Designing a minibinder against YjcQ

The starting design is a 69-residue minibinder that lays its first and third helices against YjcQ, a protein from Bacillota. All structures and binding effects here come from computation, not from experiment.

Target sequence: MNQIEIRITILEDLYNQAITKGRIDVMISQELLDKFHSNNIDDNFIIFNLLYLEDKGFIEVNWGVQRRIFGITITSSGCDIVEFYKLGLSFNSLNKENKFETVLKQILNSGNEVIKNSAISLINLYLSKFIS

Starting binder: SNYTKKDVEMLILTGLDILIRMLEGEITAKQAKEELNYLRREARKNGASEDDIEYVNGFEDFVDFVDAQ

Backbone model:
């Protein structure tokens, strides 16, 4: 799994717990943790990706000493990212040659923060038009 | 090829700006496709690979998706 796949998967896990159970201040599910470990993604890499998502404002983490986690809450911005990613997957189901999802994944996986932030702005603008 | 990583980054940013302006109502879907066509031609002229051009093709698919709504 690459870094963007790890981050999106974390967000999806937290999103599903919020949507399905109305739960905030939760842990990454045991199912997801087992999946990461089976892919040789150790706890230090998971913590690094949680720090990344928190720095971007997609989650809020209740940290204890030595990076102990007491709970994680997905933010509204984090929910918007998950919802756009899910919408991007349905582009393929509407058009067998739709390449936007593939391109978006490549952009979000790039090391260029300006490009990634521009793509996030596009996502947010699209969602705002459909909601409003 | 003379088409650098920085040139690809600018290609992507220019394409994203076209999509944003379309969603903001500054240009129509037809105008957005015309701008993407121009962007594609200029990128090829400047040495962009077909892999680099796939970004523009993906952006055009987004325009078609939005226009169909």
């Amino acid at each position: 799994m690459n870094q963007i796949e790890i981050r999106i998967t974390i967000l999806e896990d937290l999103y599903n717990q919020a949507i399905t159970k109305g739960r905030i201040d939760v842990m990454i599910s045991q199912e997801l943790l087992d999946k990461f470990h089976s892919n040789n993604i150790d706890d230090n890499f998971i913590i690094f990706n949680l720090l990344y998502l928190e720095d971007k404002g997609f989650i809020e983490v209740n940290w204890g000493v030595q990076r102990r986690i007491f709970g994680i809450t997905i933010t509204s911005s984090g929910c918007d990212i998950v919802e756009f990613y899910k919408l991007g997957l349905s582009f393929n189901s509407l058009n067998k040659e739709n390449k936007f999802e593939t391109v978006l994944k490549q952009i979000l996986n790039s090391g260029n923060e300006v490009i990634k932030n521009s793509a996030i702005s596009l996502i947010n603008l699209y969602l705002s038009k459909f909601i409003s | 090829s003379n088409y650098t990583k920085k040139d690809v980054e600018m290609l992507i940013l220019t394409g994203l700006d076209i999509l944003i302006r379309m969603l903001e109502g500054e240009i129509t879907a037809k105008q957005a496709k015309e701008e993407l066509n121009y962007l594609r031609r200029e990128a090829r002229k400047n040495g962009a690979s077909e892999d680099d051009i796939e970004y523009v093709n993906g952006f055009e698919d987004f325009v078609d998706f939005v226009d169909a709504q």

On the binder's first helix, Glu9 hydrogen-bonds to target Asn112, while Ile12, Leu13, Leu16, Leu19, Ile20 and Leu23 follow a largely nonpolar target surface from Ile107 to Tyr126. On the third, Glu54 forms a salt bridge with target Lys99, and Phe59, Phe62 and Phe65 meet a patch that includes target Phe91, Phe100 and Tyr126.

Each round mutates the current lead, initially this design, and is judged against it. All mutations are in the binder.

Q: Is the Glu9→Arg, Leu16→Ile, Leu23→Ile, Gln69→Asn variant predicted to at least match the current lead?

A: No, it falls far short. It has no reliable pose, so its contacts are unknown. Arginine reverses the charge beside target Asn112, and isoleucine, which branches close to the backbone, may fit less well than leucine.

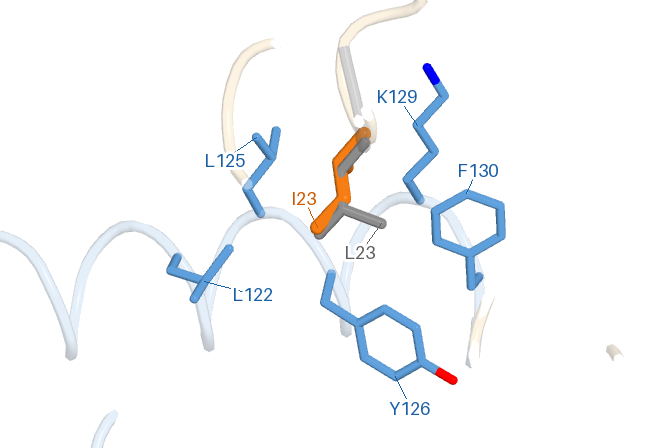
Leu23→Ile near target Leu122, Leu125 and Tyr126, with the old side chain gray, the new one orange and target residues blue. Dashes in these pictures mark polar contacts in a single prediction; the text goes by what most predictions agree on, which may be fewer bonds.

Q: Would Ile20→Lys with Phe65→Met be expected to disrupt binding?

A: No, predicted binding improves, and both carry forward. Ile20 touched only target Leu122. Lysine keeps that contact, extends to Ser121 and Leu125, and hydrogen-bonds to Ser118, plausibly because it combines a greasy stem with a polar tip. Met65 retains target Phe91 and Tyr126 but gives up Leu94.

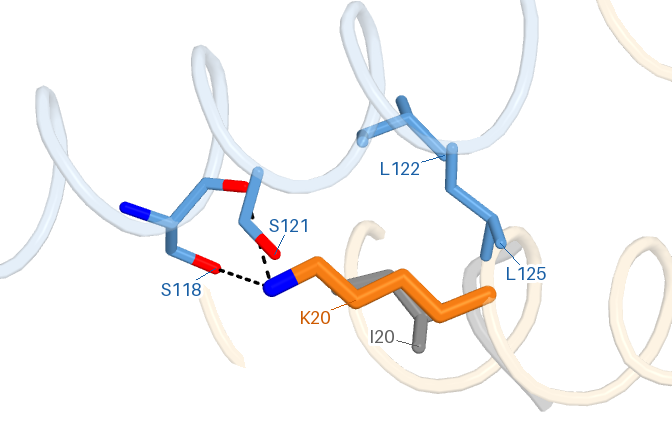
Ile20→Lys beside target Ser118, Ser121, Leu122 and Leu125.

Q: Is the Leu23→Phe, Gln69→Leu variant a worse predicted binder than the current lead?

A: Yes, far worse. Phe23 keeps leucine's contacts and adds side-chain contact with target Lys129, but binder Glu24 loses target Leu125. Leu69 touches target Phe130 and cannot make glutamine's hydrogen bond to Tyr126. These small shifts do not clearly explain so large a drop.

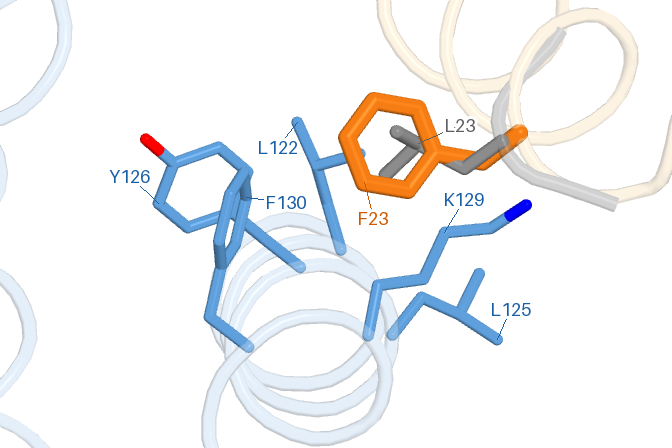
Leu23→Phe beside target Leu125, Tyr126 and Lys129.

Q: With Leu23→Trp and Glu54→Asp, is modelled binding stronger or weaker?

A: Much weaker, with no dependable placement. Tryptophan may be too bulky for leucine's seat against target Leu125 and Tyr126, and the shorter aspartate may struggle to reach target Lys99.

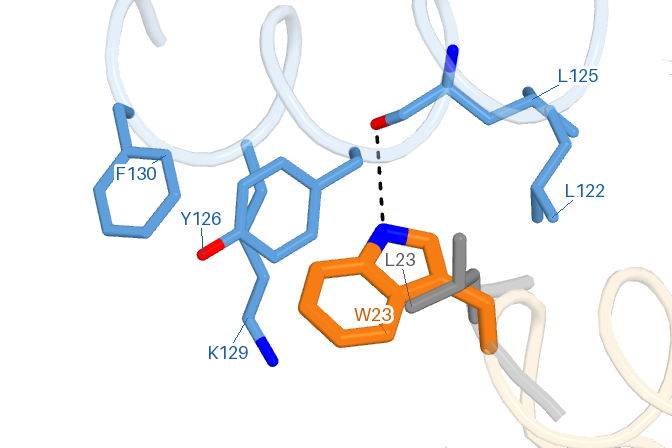
Leu23→Trp near target Leu125, Tyr126 and Lys129.

Q: Does the Lys20→Arg, Glu24→Pro, Phe62→Tyr, Met65→Gln variant keep up with the current lead in prediction?

A: No, it trails badly, and its position is uncertain. Proline may distort the first helix near target Leu125, while Tyr62 and Gln65 bring polar groups to side chains that met target Phe91.

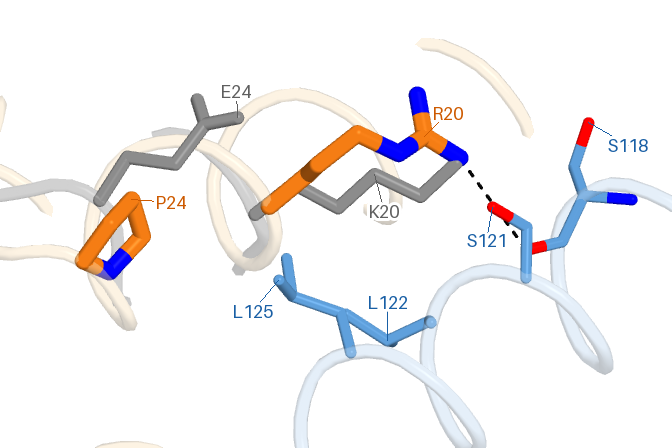
Lys20→Arg and Glu24→Pro near target Ser118, Leu122 and Leu125.

Q: Would Glu9→Gln, Leu16→Ala and Asp64→Pro disrupt computed binding?

A: Yes, severely, and no clear pose emerges. Alanine removes most of the side chain that covered target Ser118 and Ala119. Asp64 had no steady contact, but proline there could bend the third helix.

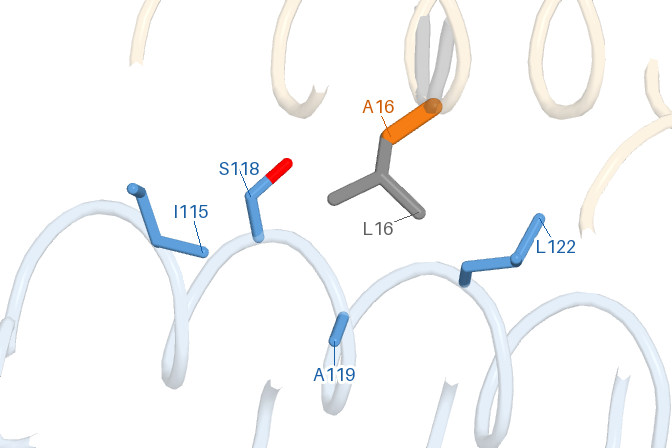
Leu16→Ala near target Ser118, Ala119 and Leu122.

Q: Is the Ile12→Phe, Asn57→Tyr, Phe62→Leu variant expected to bind worse than the current lead?

A: No, it does better and becomes the lead. Ile12 touched only target Ile107, whereas phenylalanine also reaches Val103, Gln106 and Ile115, apparently filling spare room. Tyr57 rests against target Lys99, which asparagine only grazed. Leu62 trades target Phe91 and Leu122 for Phe84 and Val103, keeps Phe100 and Tyr126, and adds a backbone hydrogen bond to Tyr126. No mutation can be credited alone.

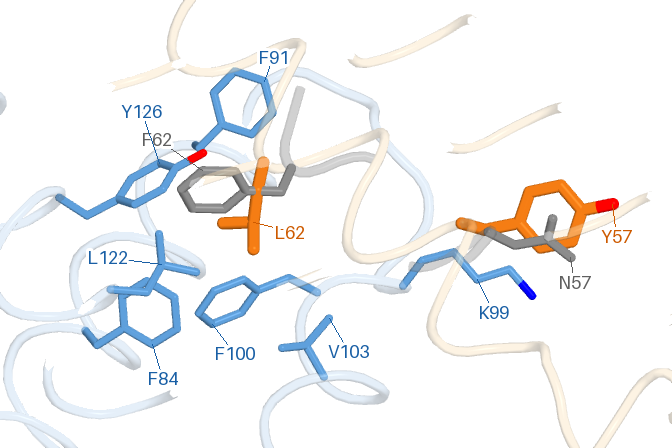
Phe62→Leu and Asn57→Tyr among target Phe84, Lys99, Phe100 and Tyr126.

Q: Stronger or weaker: what is predicted for Glu24→Leu, Tyr55→Ile, Tyr57→Leu and Asp61→Ser?

A: Stronger, and all are kept. Leu24 gives target Leu125 a nonpolar partner where glutamate had lost its hold. Asp61 only brushed the target, while the smaller serine settles against Asn98 and Lys99 and hydrogen-bonds to the latter's backbone. Leu57 still meets target Lys99. Ile55 keeps target Gln106 but drops Thr102 and Val103, so the gain may lie elsewhere.

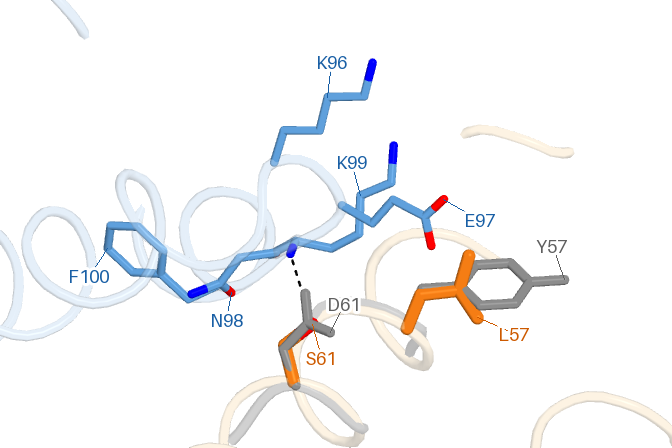
Asp61→Ser and Tyr57→Leu beside target Asn98, Lys99 and Phe100.

Q: Does the Phe12→Asn, Leu19→Tyr, Phe59→Met, Met65→Gln variant clear the bar set by the current lead?

A: No, the prediction falls well below it, without a trustworthy pose. Asn12 and Gln65 put polar amides where nonpolar side chains covered target Ile107, Ile115, Leu87 and Phe91, which is probably costly.

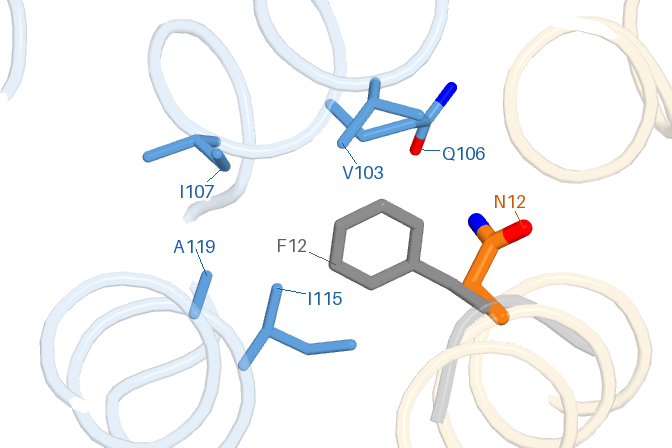
Phe12→Asn near target Val103, Ile107 and Ile115.

Q: Would Met22→Phe, Ile55→Phe, Ser61→Asp and Leu62→Phe harm modelled binding?

A: Yes, greatly. Position 22 stays off the interface, Phe55 gains target Thr102 and Val103, and Asp61 keeps the backbone bond to target Lys99. Phe62 swaps target Phe84 and Val103 for Leu87 and Phe91 and loses the bond to Tyr126. Binder Leu19 and Leu23 also shed contacts, suggesting a shifted fit that renewed hydrogen bonds from Lys20 to target Ser118 do not rescue.

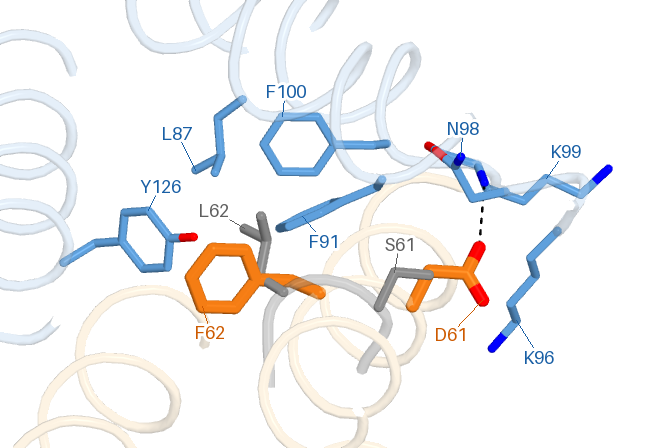
Leu62→Phe and Ser61→Asp beside target Phe91, Lys99, Phe100 and Tyr126.

Q: Is the Glu9→His, Leu13→Tyr, Gly58→His, Gln69→Leu variant worse in prediction than the current lead?

A: Yes, much worse, and it cannot be placed with confidence. Larger side chains may crowd target Val114 and Ile115 at position 13, and Lys99 and Val103 at 58. Leu69 also lacks the amide that now bonds to target Lys129's backbone.

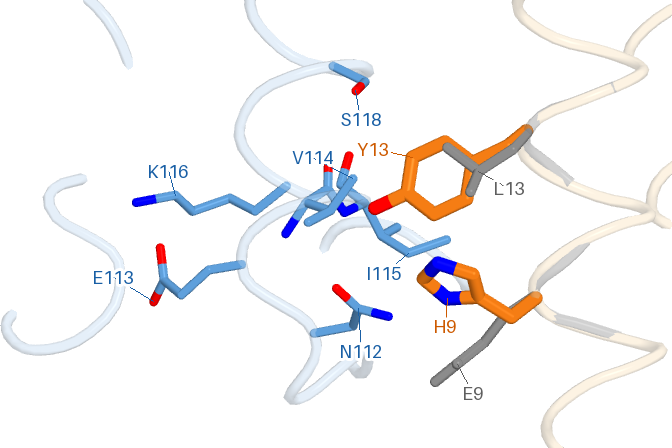
Glu9→His and Leu13→Tyr near target Asn112, Val114 and Ile115.

Q: Do Val8→Gln, Glu9→Ser and Phe12→Tyr make expected binding stronger or weaker?

A: Far weaker, with the pose unresolved. Val8 was marginal to the interface, but serine may be too short to reach target Asn112, and tyrosine could bury a hydroxyl among target Val103, Ile107 and Ile115.

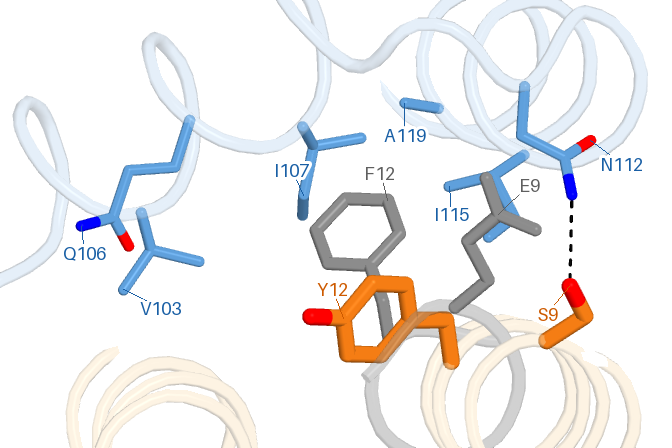
Phe12→Tyr and Glu9→Ser near target Ile107, Asn112 and Ile115.

Q: Is the Leu13→Glu, Glu54→His, Met65→Phe variant computed to be at least as good as the current lead?

A: No, it misses by a wide margin and finds no convincing pose. Glu13 puts a charge where leucine met target Val114 and Ile115, and His54 gives up the salt bridge to target Lys99.

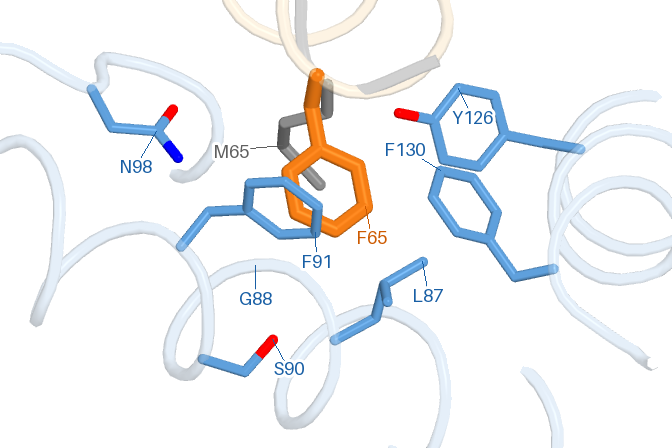
Met65→Phe near target Leu87, Gly88, Phe91 and Tyr126.

Q: Would Leu23→Ile, Leu24→Asn and Leu62→Phe upset predicted binding?

A: Yes, badly, leaving the arrangement in doubt. Both first-helix leucines lay against target Leu125, and isoleucine and asparagine are less favorable in helices. Phe62 served in earlier leads but may suit this one less well.

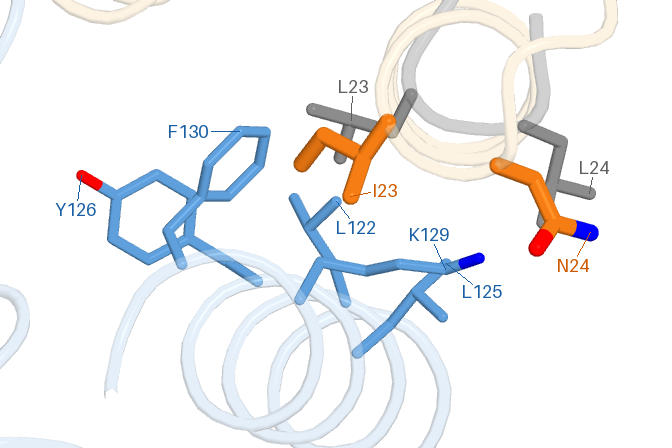
Leu23→Ile and Leu24→Asn near target Leu122, Leu125 and Tyr126.

Q: Does the Glu9→Gln, Leu62→Phe, Met65→Phe variant model as a worse binder than the current lead?

A: Yes, by far, with no firm pose. Both phenylalanines were in the starting design, so they can fit near target Phe91 and Tyr126. The intervening mutations may have changed that fit, or losing the charge beside target Asn112 may matter.

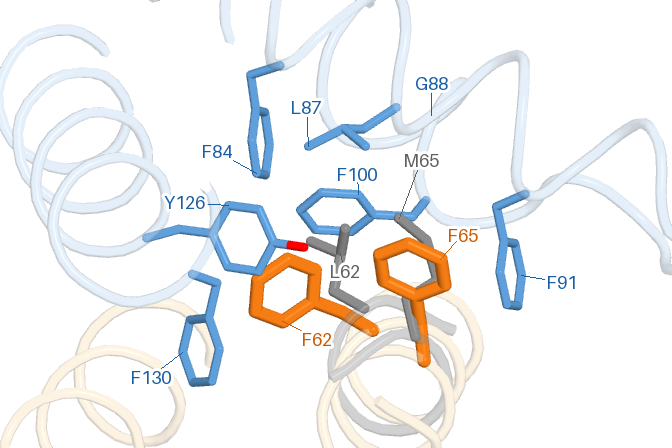
Met65→Phe and Leu62→Phe near target Phe84, Phe91, Phe100 and Tyr126.

Q: For Glu9→Ile, Lys20→Glu, Gly58→Ala and Met65→Phe, is the predicted result stronger or weaker binding?

A: Much weaker, and the placement is unreliable. Isoleucine cannot make glutamate's hydrogen bond to target Asn112, Glu20 reverses the charge beside target Leu122, and even alanine may crowd the gap at 58.

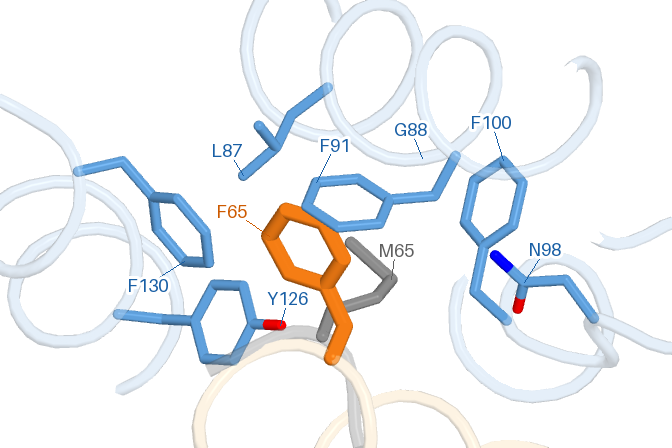
Met65→Phe near target Leu87, Phe91 and Tyr126.

Q: Can the Lys20→Leu, Met65→Trp, Gln69→Ser variant be expected to equal the current lead?

A: No, it lands far behind, without a settled pose. Tryptophan may overfill methionine's space by target Leu87 and Gly88, and serine may not reach target Lys129. Leu20 could plausibly still meet target Leu122, as isoleucine once did.

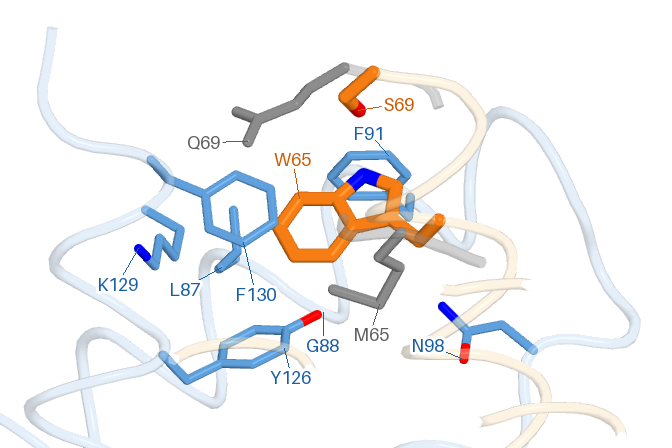
Met65→Trp and Gln69→Ser near target Leu87, Phe91, Lys129 and Phe130.

Q: Would Glu9→Tyr with Phe59→Trp disrupt modelled binding?

A: Yes, heavily, and no credible pose remains. Tyrosine replaces the carboxylate beside target Asn112 with a ring, and tryptophan may be too large where phenylalanine met target Val103.

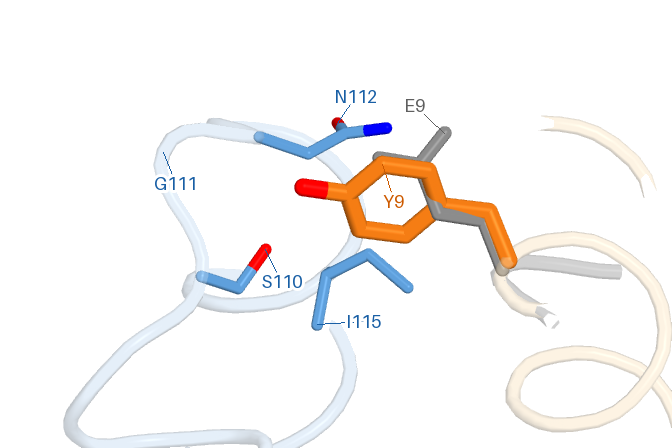
Glu9→Tyr near target Asn112 and Ile115.

The best design comes from round eight. Its modelled interface is confident, and it is predicted to bind far better than the start. It carries Ile12→Phe, Ile20→Lys, Glu24→Leu, Tyr55→Ile, Asn57→Leu, Asp61→Ser, Phe62→Leu and Phe65→Met.

Final binder: SNYTKKDVEMLFLTGLDILKRMLLGEITAKQAKEELNYLRREARKNGASEDDIEIVLGFESLVDMVDAQ

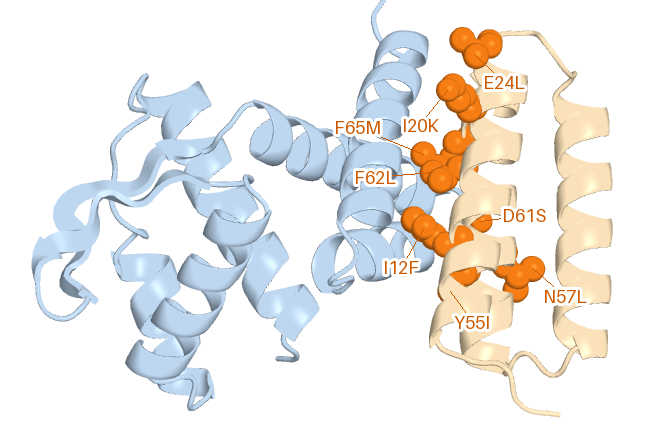
The final complex, with the target pale blue, the binder pale orange and side chains that differ from the start as orange spheres.

Mutations always came in groups, so preferences at single positions are inferences. On the binder's first helix, the predictions favor phenylalanine at 12, against target Val103, Ile107 and Ile115, and leucines at 13, 16, 19, 23 and 24, following the target from Val114 to Lys129. Lysine suits 20, although its bonds to target Ser118 do not persist. On the third helix, they favor phenylalanine at 59, with leucine at 62 and flexible methionine at 65 against the target's aromatic patch.

Around that core, they favor polar binder residues: Glu9 for target Asn112, Glu54 and Ser61 for target Lys99, and Gln69 for target Lys129. They argue against replacing Glu9 or Leu23, enlarging Gly58, putting proline in the binding helices or tryptophan at the interface, and placing polar side chains at 12, 13 or 65.